Fitting a nanobody to a phosphocholine cytidylyltransferase family protein

The target is a phosphocholine cytidylyltransferase family protein from Alphaproteobacteria: MVKVIILGAGQGKRLLPLTAEVPKALLDIGGRSLIGRQIDAFVACGVSEFAVVTGYAASRMEEALARIAHDKRIKIKTIFNPFFSVADNLASCWMARQEMKGEFIQVNGDNLFKADLVKILLAAPPAPVTVAINHKPAYDADDMKVMMDGDRLTEIGKTLPAETVNAEAIGFYIFRGDGAKAYVETLDGAMREPSGLKQWFPAAVGMLAKRIPIATVALDGVQWCEVDFPVDLQQARQLVSGW

The starting nanobody, numbered sequentially along its chain: QVQLVESGGGLVQAGGSLRLSCAVSGRISSTSVLGWFRQAPGKEREFVAGITVSSGNTYVADSAKGRFTISRDNAKNSVYLQMDSLKPEDTALYYCAALQFIVSEDDGAISDTYYWGQGTQVTVSS

Here is the predicted structure of the unmutated complex.
């Protein structure tokens, strides 16, 4: 069964004061923590092995994750990123590189979703790398934009010219075999440069797209959201009341 | 259970200063954050500044950074917002708030509860 790697190192400073003493990942959303809901969705689909990159408030995260692992009878490994306060999330991915063997799904820690989304990911055709995408009529400055050639992702970034954009990337990335190996090599290369601490991991995906074909899987029409601002948290709490 | 009473609002000219006070009564947990929010006409309530109960760490919103200072007097159980270099866009109803956290025994989820004062008006004329 596939392993899931969750990027959970960030404080969530845009949620202040809520994250002044507590990590975003542990904020309650309708009776379950954000990270608990992510894990529940994967467990409902038979996933039993997780790695979580921690950073901000790591002791609280470790305690909560140990409790979840015990209650769900699953394996959760925690990986501390000591650069959480000075680095962007490429470093978090790099800290988890020893877990990036075989087949795994890398998940952004701020996404809220349920099992129906996970079923789409798990049913995706085998490929070395598969990026989850969403189609919209127009894309905003905050969207992680994607250029496509047919079904292949060719470029990814927030600053792609609007007229060239075919989709947005959603924070789910599937890696298999040679794709996993190439991703680790790319992460390692990027982190050896001084600029690596200030990069987001989609930059590494963009570099990888120049080396190997990257497939996509569409999540159009599936309910999901990101929790980044207080209004997002309120909306997330409303969304799950219907789940 | 937690009561918050603001004072110190008023009318001030641009460039001036005001000090808001908040008397806090009732039980405050060690994981609480005490602070200030504001709401201008036609806008959503927004965070201004906060101070953590256990560590005393302070946070100030970008719009007020360098101009506003939050502090706490544990002996008087009071929270203060010093507002300097005031601008017309600082005009708003200012609320004292207590944000309390409860850690779930199930999965460690952290639920939050806000307690609010009634607000004190700050008006900055140009």

All structures and binding effects here are computed predictions, not measurements.

1. In the binder's CDR3 loop, Phe101 rests against target Leu18 and Val22, while Asp112 touches Leu18 and forms a salt bridge with target Arg237. Would F101S/D112E be predicted to bind better or worse than the starting design? Result: Neither; about the same. Glu112 preserves both interactions, but Ser101 finds no lasting contact. Either the phenyl ring contributes little or the swaps offset each other. The starting design remains the current lead.

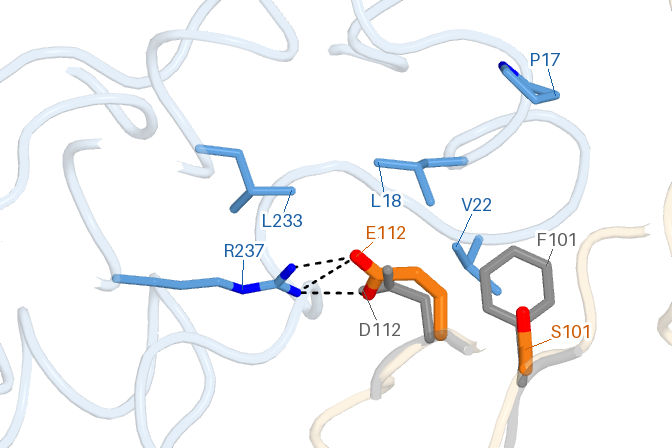
F101S/D112E near target Leu18, Val22 and Arg237, with old side chains in gray, new ones in orange and target residues in blue. In every panel, a dashed line is a polar contact in that particular model; the text goes by what most predictions agree on, which may be fewer bonds.

2. Also in CDR3, Gly108 grazes target Leu26, Ala64 and Arg67, and Tyr114 lies against target Leu18. Would you expect G108K/Y114H to destabilise the complex? Result: Yes, it is likely destabilised, and severely. The variant has no reliable placement on the target, so contacts cannot tell us why. A smaller, more polar histidine may cover Leu18 poorly, but neither swap is isolated, and both are dropped.

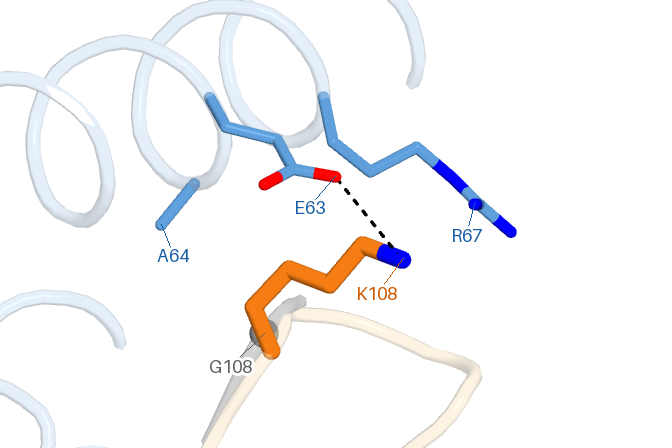
G108K beside target Glu63, Ala64 and Arg67.

3. Binder Ser54, in CDR2, hydrogen-bonds to target Glu21, while Gly108 only skims the target. What happens to predicted binding with S54A/G108Q? Result: Nothing really; it's roughly unchanged. Ala54 cannot make the hydrogen bond, and Gln108 settles against target Ala64. Binder Ser104 also loses its backbone hydrogen bond to target Arg67, and binder Asp107 leaves target Ile68. Position 108 appears to have room for a side chain, but the current lead stands.

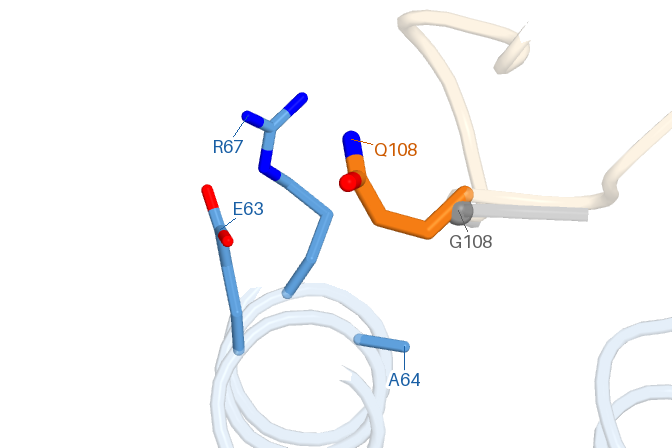
G108Q beside target Glu63, Ala64 and Arg67.

4. Asp107 in CDR3 forms a salt bridge with target Arg32, hydrogen-bonds to the side chain and backbone of Ser33, and touches Ile68. Binder Tyr114 covers target Leu18. Would D107T/Y114D be expected to bind better or worse than the current lead? Result: Far worse, and neither swap is kept. No dependable binding arrangement emerges. Chemistry makes both suspect: threonine lacks the charge that pairs with Arg32, and aspartate puts a charge beside a greasy leucine.

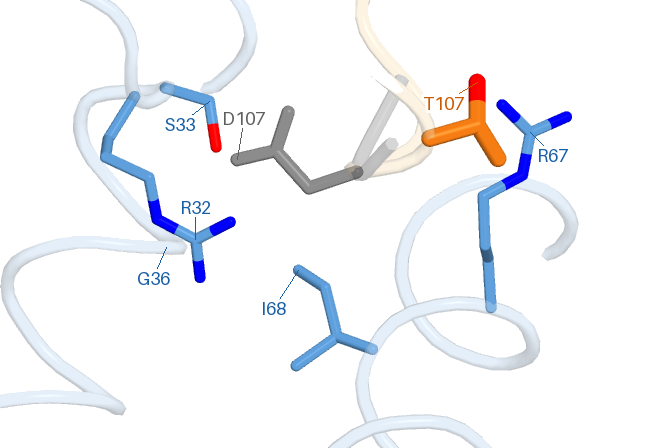
D107T, overlaid on the earlier design's pose, near target Arg32, Ser33 and Ile68.

5. In CDR2, Ser55 brushes target Glu21, while Tyr59 lies against target Leu16 and Ala20 and hydrogen-bonds to the Ala20 backbone. Would you expect S55Y/Y59V to destabilise the complex? Result: Yes, it is likely destabilised, so the current lead holds. Tyr55 makes no consistent contact, Val59 keeps only Leu16, and binder Asp107 loses a hydrogen bond to target Ser33. Valine has neither tyrosine's reach nor its hydroxyl, which plausibly accounts for part of the drop.

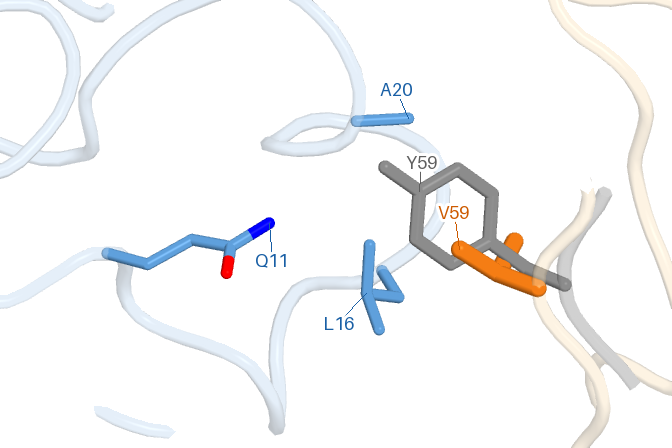
Y59V near target Leu16 and Ala20.

6. Binder Tyr59 engages target Leu16 and Ala20, and binder Phe101 meets target Leu18 and Val22. What happens to predicted binding if we go with Y59D/F101Q? Result: It gets much weaker, and the pair is discarded. The prediction cannot place this variant with confidence. Since Phe101 was replaced without net harm in trial 1, suspicion leans toward Asp59, which trades an aromatic ring for a negative charge at a largely nonpolar spot.

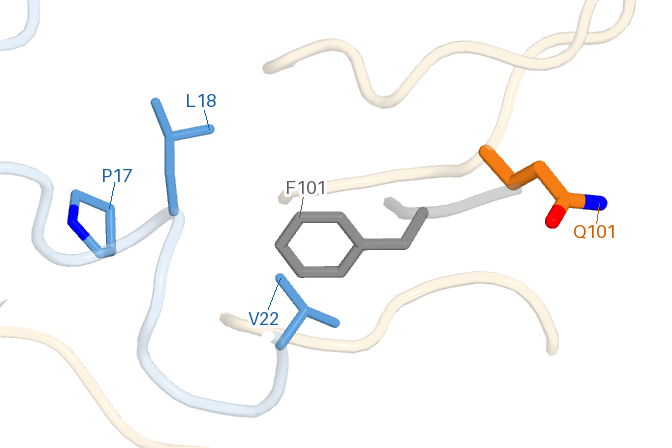
F101Q, overlaid on the earlier design's pose, near target Pro17, Leu18 and Val22.

7. Thr52 in CDR2 touches target Ala20 and Glu21, and Asp106 in CDR3 sits at the fringe of target Arg67 and Asp71. Would T52M/D106N be predicted to bind better or worse than the current lead? Result: Neither; about the same, so nothing is carried forward. Met52 keeps Glu21 but loses Ala20, and Asn106 stays peripheral. Binder Asn57 and Tyr59 gain hydrogen bonds to Glu21, a reminder that extra hydrogen bonds need not bring a net benefit.

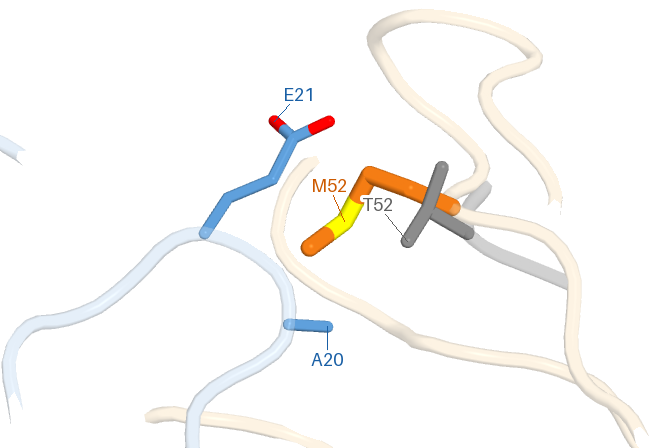
T52M beside target Ala20 and Glu21.

8. Ile110 in CDR3 nestles against target Val22 and Leu26, and its backbone hydrogen-bonds to those of Leu26 and Asp28. Binder Asp112 touches target Leu18 and pairs with Arg237. Would you expect I110V/D112E to destabilise the complex? Result: No, it is likely stabilised, and this variant becomes the current lead. Both new residues keep their predecessors' partners, while binder Phe101 loses target Val22, so the contacts don't explain the gain. Valine may fit more comfortably, or the longer glutamate may reach Arg237 more easily.

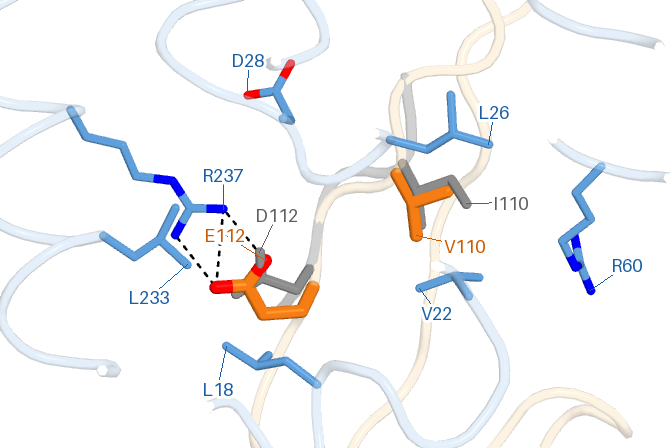
I110V/D112E among target Leu18, Val22, Leu26, Asp28 and Arg237.

9. Leu99 in CDR3 sits against target Pro17 and Leu18, and binder Gly108 grazes target Leu26 and Ala64. What happens to predicted binding with L99P/G108Y? Result: It gets weaker, and both swaps are dropped. Tyr108 reaches target Glu63 and Ala64, and binder Val33 picks up Pro17, but Pro99 is left with only glancing contact. Proline may cover this patch poorly or distort the base of the loop, though the bulky tyrosine could share the blame.

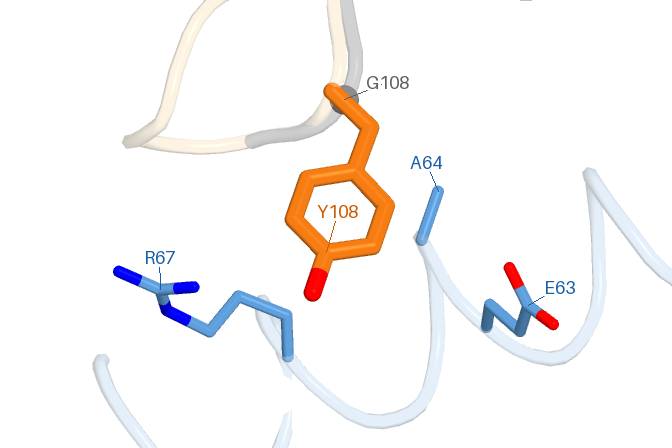
G108Y beside target Glu63, Ala64 and Arg67.

10. Binder Leu99 touches target Pro17 and Leu18, and binder Tyr114 also leans on Leu18. Would L99Q/Y114R be expected to bind better or worse than the current lead? Result: Far worse, so the current lead is unchanged. Gln99 retains only Leu18, and Arg114 hardly reaches either residue. Binder Val33 gains Pro17 and binder Ser55 hydrogen-bonds to target Glu21, without rescuing the design. Polar and charged side chains probably make a poor cover for this hydrophobic patch.

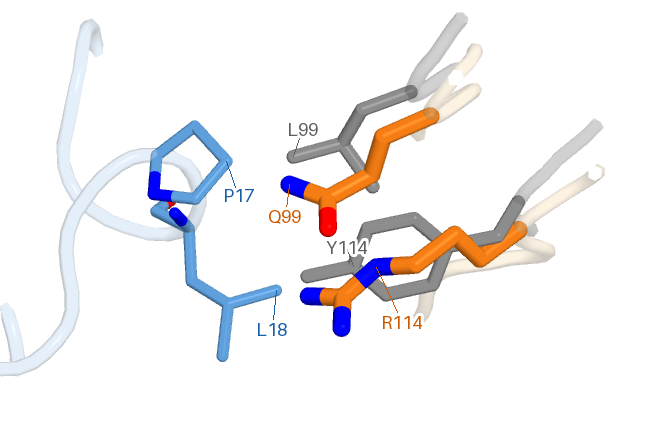
L99Q/Y114R near target Pro17 and Leu18.

11. Take the same binder pair, Leu99 on target Pro17 and Leu18 and Tyr114 on Leu18. Would you expect L99V/Y114W to destabilise the complex? Result: No, it is likely stabilised, and the current lead takes on both swaps. Val99 keeps Pro17, while Trp114 spans Pro17 and Leu18. The new Val33 and Ser55 contacts from trial 10 appear here too, so they don't explain the difference. More likely, the broad indole ring covers the patch well, with the smaller valine leaving it room.

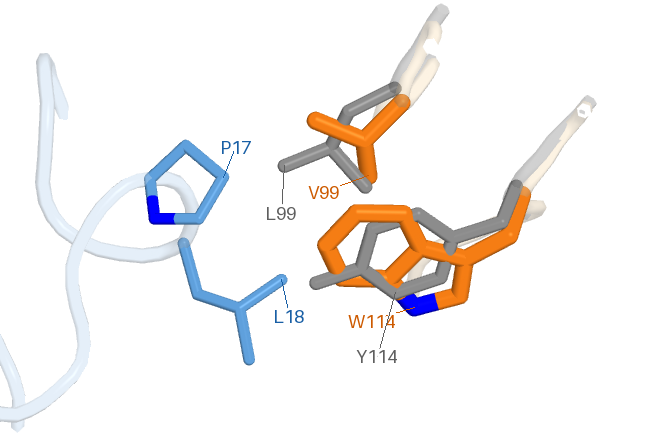
L99V/Y114W near target Pro17 and Leu18.

12. Binder Ser54 hydrogen-bonds to target Glu21, and Ser111 in CDR3 touches target Asp28. What happens to predicted binding with S54T/S111T? Result: It gets weaker, and both serines stay. Thr111 still meets Asp28, but Thr54 has no persistent contact. The lost hydrogen bond is an incomplete explanation, since trial 3 gave it up without net cost. Threonine's extra methyl group may sit awkwardly at either site.

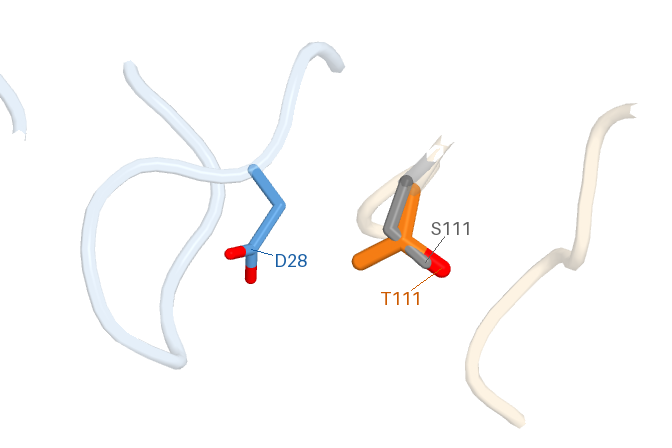
S111T beside target Asp28.

13. Binder Ser55 now hydrogen-bonds to target Glu21, and Val103 in CDR3 just brushes target Arg60. Would S55D/V103M be predicted to bind better or worse than the current lead? Result: Worse, so neither swap is adopted. Met103 makes fuller contact with Arg60, and binder Phe101 reaches Glu21. However, Asp55 puts a negative charge close to Glu21 in place of a hydrogen-bond donor, and that repulsion probably outweighs the added packing.

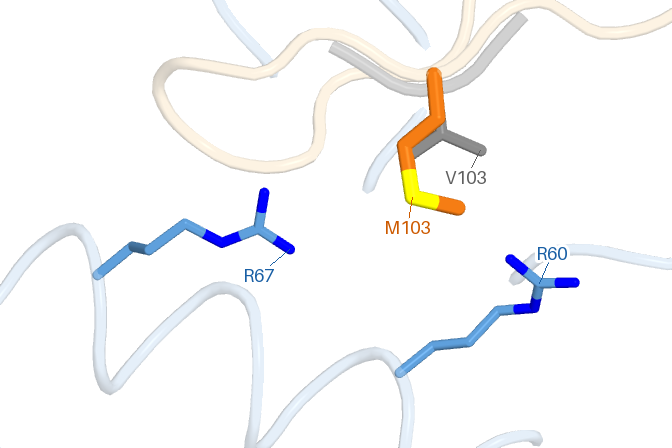
V103M near target Arg60 and Arg67.

14. Binder Thr52 touches target Glu21, and binder Gly108 skims target Leu26, Ala64 and Arg67. Would you expect T52W/G108K to destabilise the complex? Result: No, it is likely stabilised, making this the current lead. Trp52 covers target Ala20 and Glu21, and binder Asn57 and Tyr59 hydrogen-bond to Glu21. Lys108 lies along target Glu63 and Ala64 and forms a salt bridge with Glu63, despite the like charge of nearby Arg67. Binder Val99 loses target Pro17, and binder Ser104 loses its bond to Arg67. The larger ring, the salt bridge or both may drive the gain. Lysine's fit here also suggests that Y114H was the main problem in trial 2.

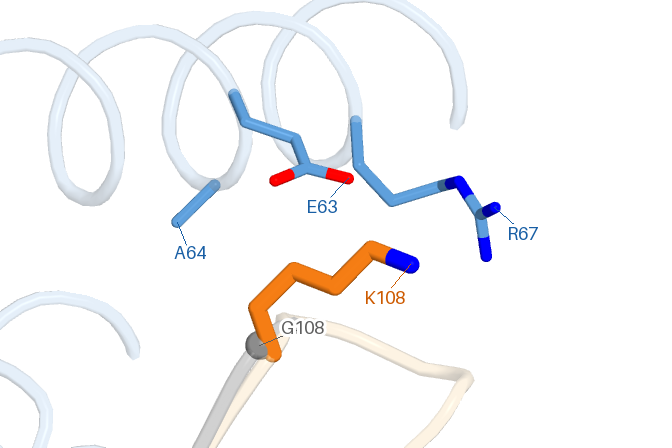
G108K beside target Glu63, Ala64 and Arg67.

The best design overall carries T52W/L99V/G108K/I110V/D112E/Y114W and is predicted to bind far better than the start, with a confidently modelled interface: QVQLVESGGGLVQAGGSLRLSCAVSGRISSTSVLGWFRQAPGKEREFVAGIWVSSGNTYVADSAKGRFTISRDNAKNSVYLQMDSLKPEDTALYYCAAVQFIVSEDDKAVSETWYWGQGTQVTVSS

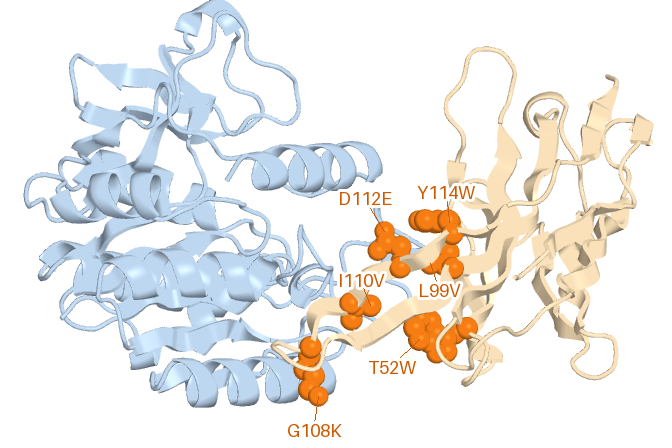
The final complex, with the target in pale blue, the binder in pale orange and side chains that differ from the start as orange spheres.

So what does this target want? Every swap came paired with another, so single-position preferences are inferences. The predictions favor a hydrophobic cover for target Leu16, Pro17 and Leu18, supplied by binder Val33, framework Phe37 and Phe47, Phe101 and Trp114. They favor a large aromatic at binder position 114 with a modest nonpolar neighbour at 99. Around target Ala20 and Glu21, they favor binder Trp52 and Tyr59, with neutral hydrogen-bond donors at 55 and 57.

Along CDR3, the predictions favor matched charges: binder Asp107 with target Arg32, Lys108 with Glu63, and Glu112 with Arg237. Binder position 110 suits a compact hydrophobic side chain against target Val22, with its backbone bonded to Leu26 and Asp28.

The changes to avoid, all seen in designs predicted to bind less well, are histidine or a charged residue at binder position 114, proline or glutamine at 99, an acid at 55, threonines at 54 and 111 together, and the loss of Tyr59 or Asp107.